# A nanobody against an archaeal cyclophilin-like protein

The surface this nanobody (VHH) covers is a patch of strands and neighboring loops on a cyclophilin-like domain-containing protein from Archaea. The target sequence may be just one domain of that protein. All structures here are models, and every verdict on binding is a prediction drawn from a modeled interface, not a measurement.

Target: MKYRVILETKDGVLAVLIIDGIKAPLCTSKLIGNIPSKCRVYRIGEGLVEIPLGASSILEKPTTRVEVGDVFYSPSTKSIYIALKSQRLTRRVTILGRLEHDEYLHTLRNLKEGLRVNIKVEAQ

Starting nanobody: QVKLEESGGGSVQAGGSLRLSCAASGHISSNKIMGWFRQVPGKEREGVARIERVSGSTWYADSVRDRFTISQDNAKNTVYLQMNSLKLEDTAIYYCTLGHLLLVPNEDGYLVWGQGTQVTVSS

Residues are numbered sequentially along each chain, with no antibody numbering scheme. On the strands, the patch includes the target's Tyr42, Ile44, Leu48, Glu50 and Tyr81, while its loops supply Gly45, Thr77, Thr90 and Arg91. The nanobody approaches mainly with CDR1 and CDR3.

Each candidate is made from, and compared with, the template: the best design up to that point. All mutations are in the nanobody.

## 1. Y110E

Tyr110 in CDR3 lies against the target's Ile44 and Gly45, and Y110E replaces its ring with an acidic side chain. Predicted binding is weaker, so the template stays. Glu110 forms a salt bridge with the target's Lys85 but gives up both earlier contacts. An exposed charge pair probably repays too little of the lost packing.

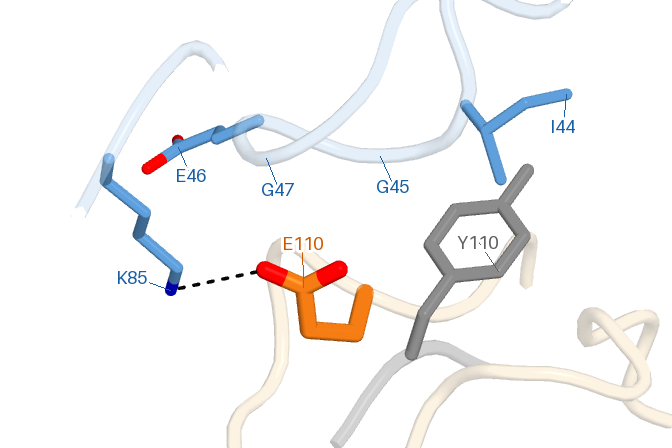
Y110E near the target's Ile44, Gly45 and Lys85, with the old side chain in gray, the new one in orange and target residues in blue. The close-ups each come from a single predicted structure, whose polar contacts are dashed; the text goes by what most predictions agree on, which may be fewer bonds.

## 2. L103D

L103D puts a short, charged side chain in place of a CDR3 leucine that touches the target's Leu48. The candidate scores far below the template and is dropped. The model cannot place it reliably on the target, so its contacts are unknown. A carboxylate beside a leucine would plausibly shed water without gaining a polar partner.

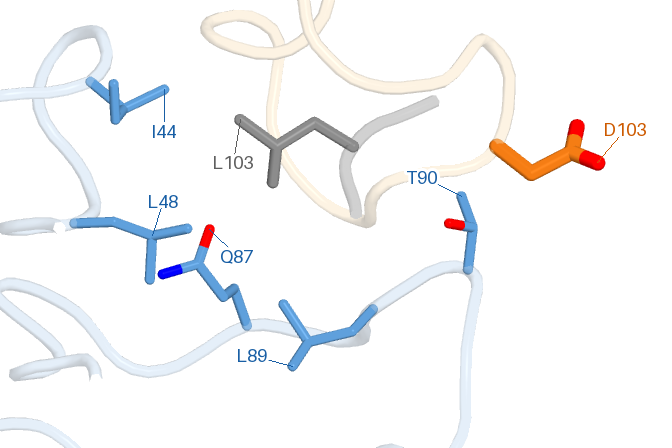
L103D laid onto the template's pose, with the target's Ile44, Leu48 and Thr90.

## 3. V104P and Y110F

In CDR3, V104P changes a valine resting on the target's Thr90, and Y110F removes the hydroxyl from the ring beside the target's Ile44 and Gly45. The pair is computed to be favorable, and this candidate becomes the template.

Pro104 keeps the Thr90 contact, Phe110 has no consistent partner on the target, and the nanobody's His27 now reaches the target's Gly114. Proline may stiffen the loop in a useful shape, but neither mutation is tested alone. A ring contact from position 110 appears dispensable, at least alongside Pro104.

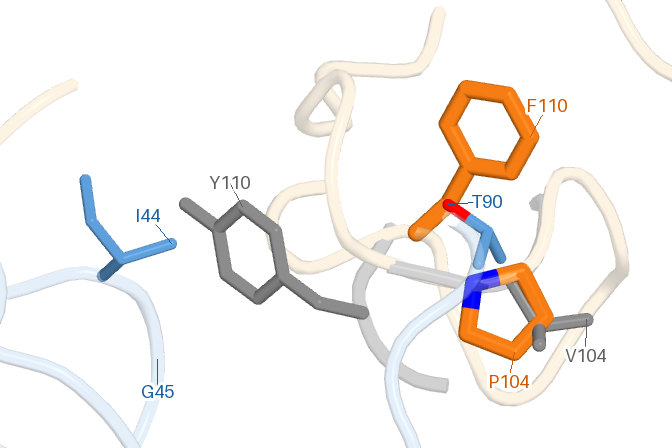
V104P and Y110F with the target's Ile44, Gly45 and Thr90.

## 4. L103E and L111G

In this template, the nanobody's Leu103 only grazes the target's Ile44, Leu48, Gln87 and Thr90, while its Leu111 covers the target's Ile44 and Gly45. L103E adds a charge and L111G removes a side chain. Predicted binding is much weaker, and neither is kept.

No dependable pose emerges. The acid at 103 echoes candidate 2, but glycine at 111 could also hurt by removing nonpolar cover and loosening CDR3.

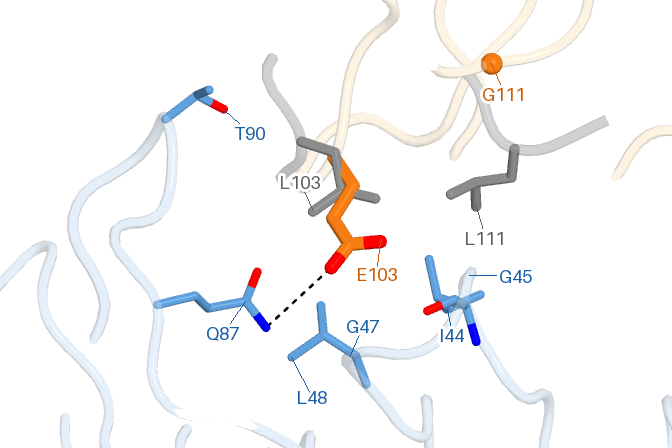
L103E and L111G with the target's Ile44, Gly45, Leu48 and Thr90.

## 5. I33A

I33A shortens a CDR1 residue that makes no lasting contact with the target. The mutation is computed to be strongly unfavorable and is discarded.

Ala33 does not engage the target either, but other contacts disappear. The nanobody's Ser29 loses its contact with the target's Tyr42 and its hydrogen bond to Glu50, and the nanobody's His27 leaves the target's Gly114. Ile33 probably supports the loop shape that presents these residues.

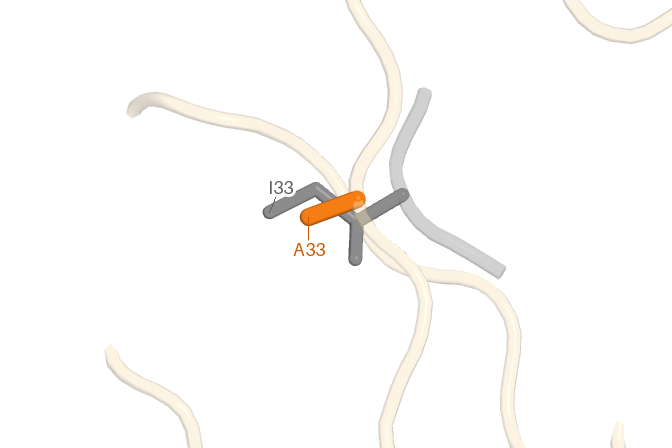
I33A, with no target residue close enough to be drawn.

## 6. L102E

Leu102 in CDR3 nestles among the target's Ser74, Tyr81 and Arg91, and its backbone hydrogen-bonds to the target's Thr90, including a main-chain pairing. L102E makes it acidic. The result scores far below the template, which is retained.

The complex has no trustworthy pose. Although the target's Arg91 might seem a natural partner for glutamate, the site more likely needs a nonpolar side chain against the tyrosine ring and the arginine's hydrocarbon stem.

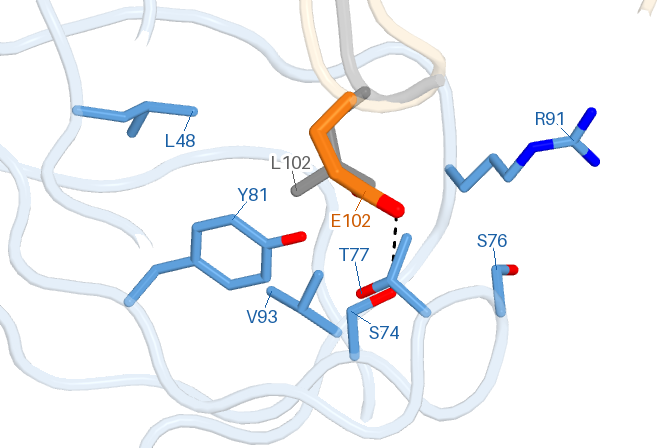
L102E with the target's Ser74, Tyr81 and Arg91.

## 7. L101Y and L102I

The nanobody's Leu101 touches the target's Thr77 and hydrogen-bonds through its backbone to Thr90. L101Y enlarges it, while L102I moves the branch point of its neighbor, which sits against the target's Ser74, Tyr81 and Arg91. Together they make predicted binding much weaker, and the template is unchanged.

The model leaves this candidate's position uncertain. Tyrosine may be too bulky, or isoleucine may fit poorly where leucine sat, and the two effects cannot be separated.

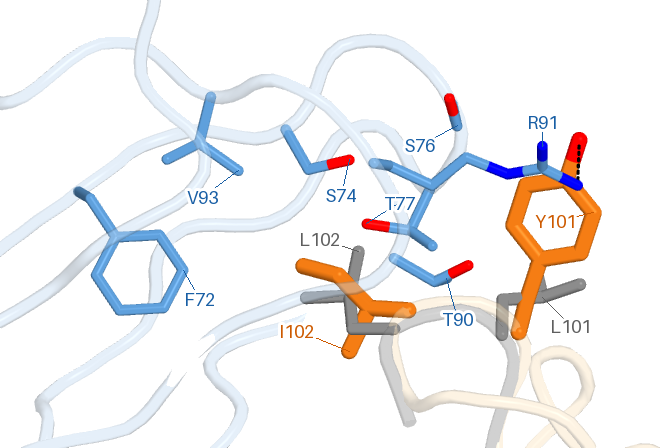
L101Y and L102I with the target's Ser74, Thr77, Thr90 and Arg91.

## 8. H100W and P104S

His100 in CDR3 contacts the target's Ile44 and Tyr81 and hydrogen-bonds to its Glu50, while Pro104 leans on the target's Thr90. The combination of H100W and P104S is computed to be highly unfavorable and is set aside.

No reliable binding mode is found. Tryptophan may be too large to reproduce histidine's mix of packing and hydrogen bonding, and serine gives up proline's rigidity. Either could be responsible.

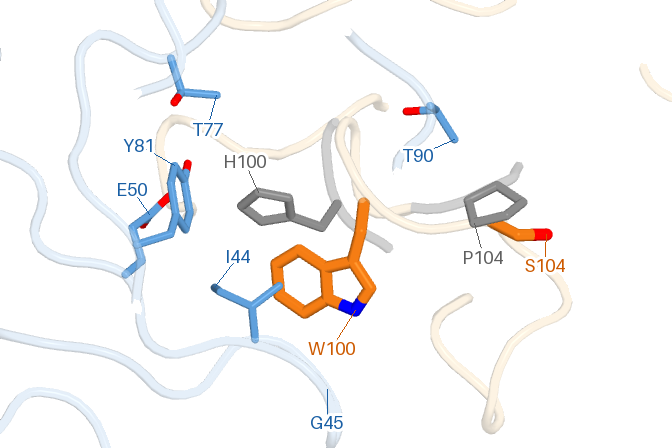
H100W and P104S with the target's Ile44, Glu50, Tyr81 and Thr90.

## 9. K32L

K32L removes the charge from a CDR1 lysine that just brushes the target's Ile44 and Glu113. This candidate scores above the template and replaces it.

Leu32 touches only Ile44, and lightly, while the nanobody's His27 loses the target's Gly114. The contacts do not explain the gain, though leucine may be a better neighbor for a nonpolar spot.

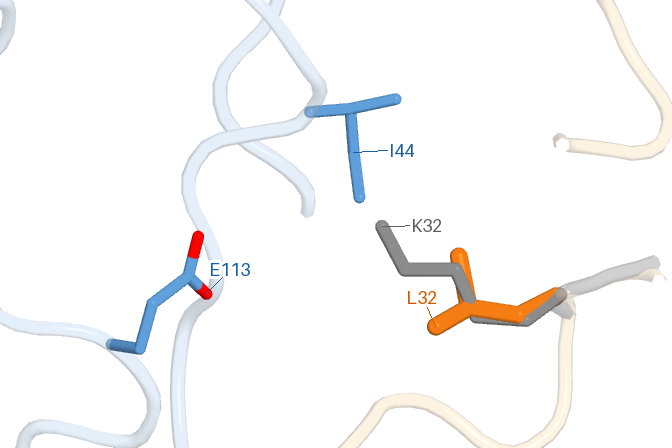
K32L with the target's Ile44 and Glu113.

## 10. L101I and L111F

L101I reshapes the CDR3 residue that meets the target's Thr77 and bonds through its backbone to Thr90. L111F puts a ring on the one covering the target's Ile44 and Gly45. Predicted binding is stronger, and both mutations pass into the template.

Both positions keep their partners, and the nanobody's framework residue Val2 gains a contact with the target's Glu113. Phenylalanine may cover the flat area around Gly45 more fully, and isoleucine may favor an extended backbone. The credit belongs to the pair.

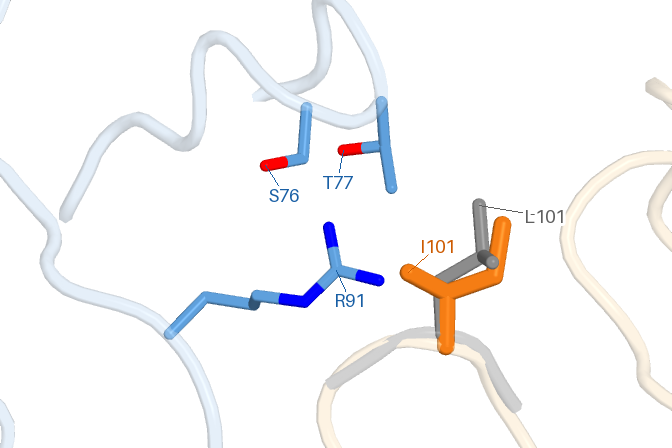
L101I with the target's Ser76, Thr77 and Arg91.

## 11. S29L and N31T

Ser29 and Asn31 in CDR1 both hydrogen-bond to the target's Glu50. The serine also touches the target's Tyr42, and the asparagine lies against its Glu50 and Thr77. With S29L and N31T, the candidate scores below the template and is not kept.

Thr31 preserves the asparagine's contacts, whereas Leu29 keeps Tyr42 but loses the hydrogen bond. The nanobody's His27 shifts from the target's Arg40 to Tyr42, and its Leu103 gains the target's Leu48. Its Val2 and Pro104 lose the target's Glu113 and Thr90, respectively. The missing bond to Glu50 is a likely cost, though it is not isolated.

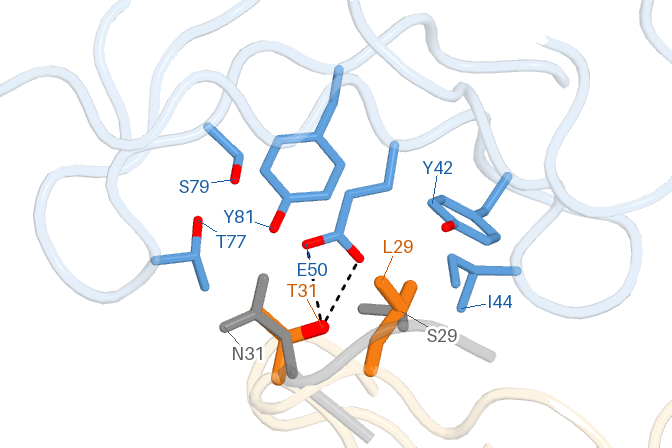
S29L and N31T with the target's Tyr42, Glu50 and Thr77.

## 12. N31Y and L102S

N31Y enlarges the CDR1 residue beside the target's Glu50 and Thr77. L102S shrinks the CDR3 residue held by the target's Ser74, Tyr81 and Arg91. Predicted binding is far weaker, so the template stands.

The model settles on no convincing pose. Serine would leave much of the leucine's space empty, and tyrosine could disrupt the hydrogen bond to Glu50, so both are suspects.

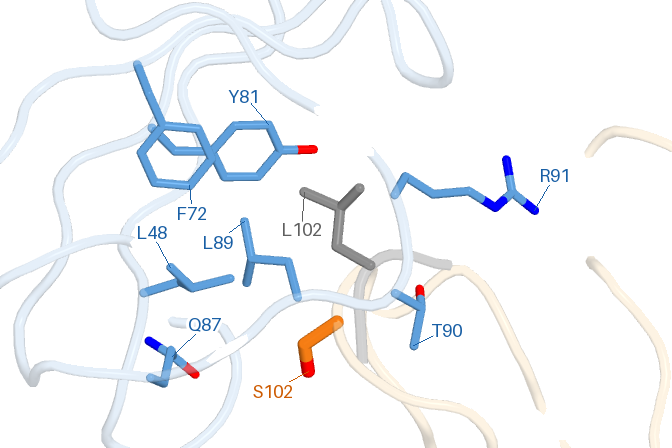
L102S laid onto the template's pose, with the target's Phe72, Tyr81, Thr90 and Arg91.

## 13. L102P

L102P introduces proline where the nanobody's leucine meets the target's Ser74, Tyr81 and Arg91 and pairs its backbone with Thr90. The mutation is computed to be very unfavorable and is rejected.

The complex cannot be modeled with confidence. Proline has no backbone NH to donate and reaches less far than leucine, so it probably compromises both the pairing and the packing.

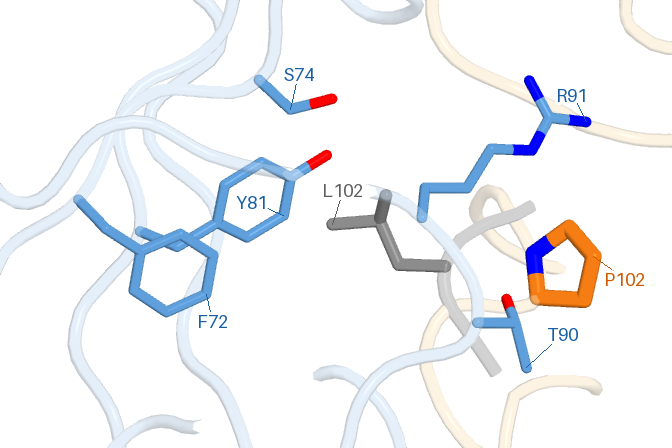
L102P with the target's Ser74, Tyr81, Thr90 and Arg91.

## 14. S29K and L102F

S29K lengthens the CDR1 serine that touches the target's Tyr42 and bonds to its Glu50. L102F places a ring in the site formed by the target's Ser74, Tyr81 and Arg91. The candidate scores far below the template and goes no further.

Phe102 keeps the leucine's contacts and backbone bonds and adds the target's Leu48, Phe72 and Val93. Lys29 stays against Tyr42 but makes neither a hydrogen bond nor a salt bridge to Glu50. The nanobody's Asn31 and Ile101 lose their packing against the target's Glu50 and Thr77, respectively, and its Gln1 replaces Val2 at the target's Glu113. The ring may displace its neighbors despite its added contacts, or the lost serine bond may dominate.

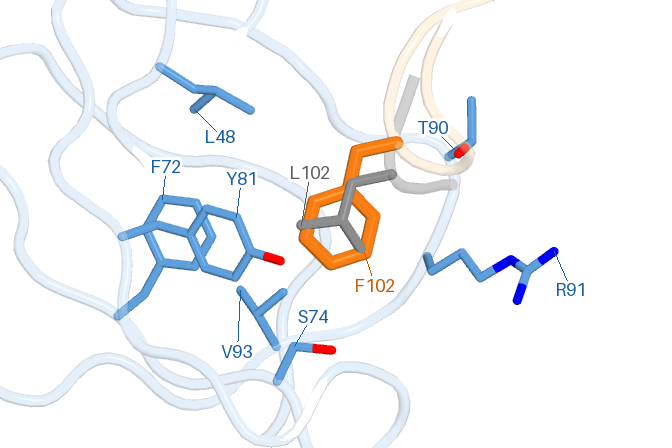
L102F with the target's Leu48, Phe72, Tyr81, Arg91 and Val93.

## 15. S29I and I101Y

S29I makes the nanobody's serine beside the target's Tyr42 and Glu50 nonpolar, and I101Y enlarges its residue at the target's Thr77 and Thr90. Predicted binding is much weaker, and neither mutation is adopted.

Tyr101 keeps the isoleucine's contacts, while Ile29 retains Tyr42 without the bond to Glu50. The nanobody's His27 gains the target's Tyr42 and Gly114, and its Val2 loses the target's Glu113. All three replacements of Ser29 lose the same hydrogen bond, a plausible common cause, but tyrosine at 101 also appears in two poorly scoring candidates.

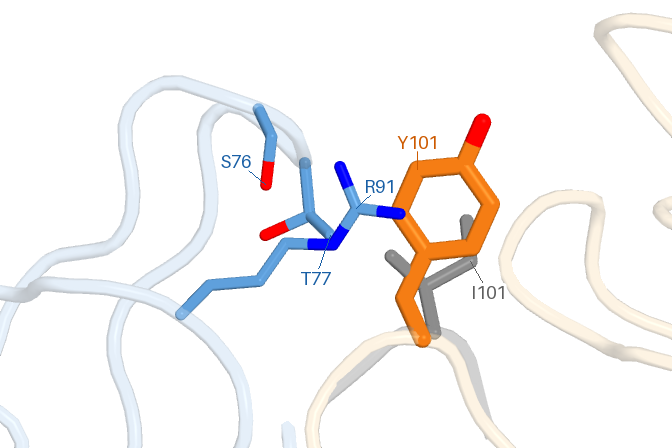
I101Y with the target's Ser76, Thr77 and Arg91.

## The resulting design

The best design overall is candidate 10, carrying K32L, L101I, V104P, Y110F and L111F. Its predicted binding is far stronger than that of the starting nanobody, and its interface is modeled with confidence.

Final nanobody: QVKLEESGGGSVQAGGSLRLSCAASGHISSNLIMGWFRQVPGKEREGVARIERVSGSTWYADSVRDRFTISQDNAKNTVYLQMNSLKLEDTAIYYCTLGHILLPPNEDGFFVWGQGTQVTVSS

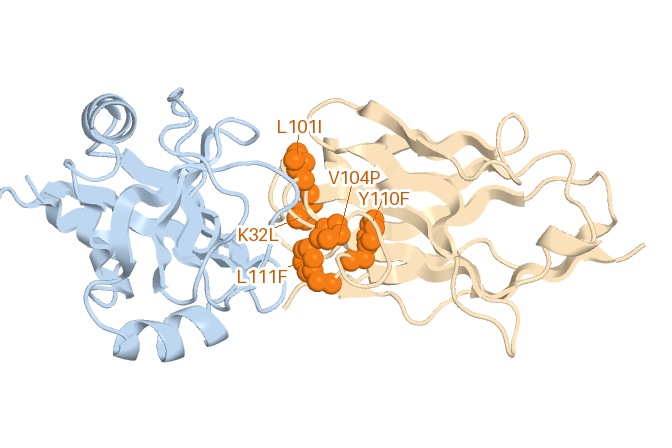
The whole final complex, with the target in pale blue, the nanobody in pale orange and side chains that differ from the start as orange spheres.

## What the target wants from a binder

The predictions favor a largely nonpolar CDR3. Leucine at nanobody position 102 sits against the target's Ser74, Tyr81 and Arg91, with its backbone free to pair with Thr90. Around it, the favored nanobody residues are isoleucine at 101 against the target's Thr77, proline at 104 against Thr90 and phenylalanine at 111 over Ile44 and Gly45, although each arrives as half of a pair.

The target's Glu50 is the polar center, and the best model surrounds it with hydrogen bonds from the nanobody's Ser29, Asn31 and His100. Nearby in CDR1, the predictions prefer leucine to lysine at 32 and isoleucine to alanine at 33, despite little or no direct contact.

They disfavor acids at nanobody positions 102, 103 and 110, and proline at 102. On evidence from paired mutations only, they also caution against other replacements of Leu102, tryptophan at 100, tyrosine at 101 and any residue at 29 that gives up the hydrogen bond to the target's Glu50.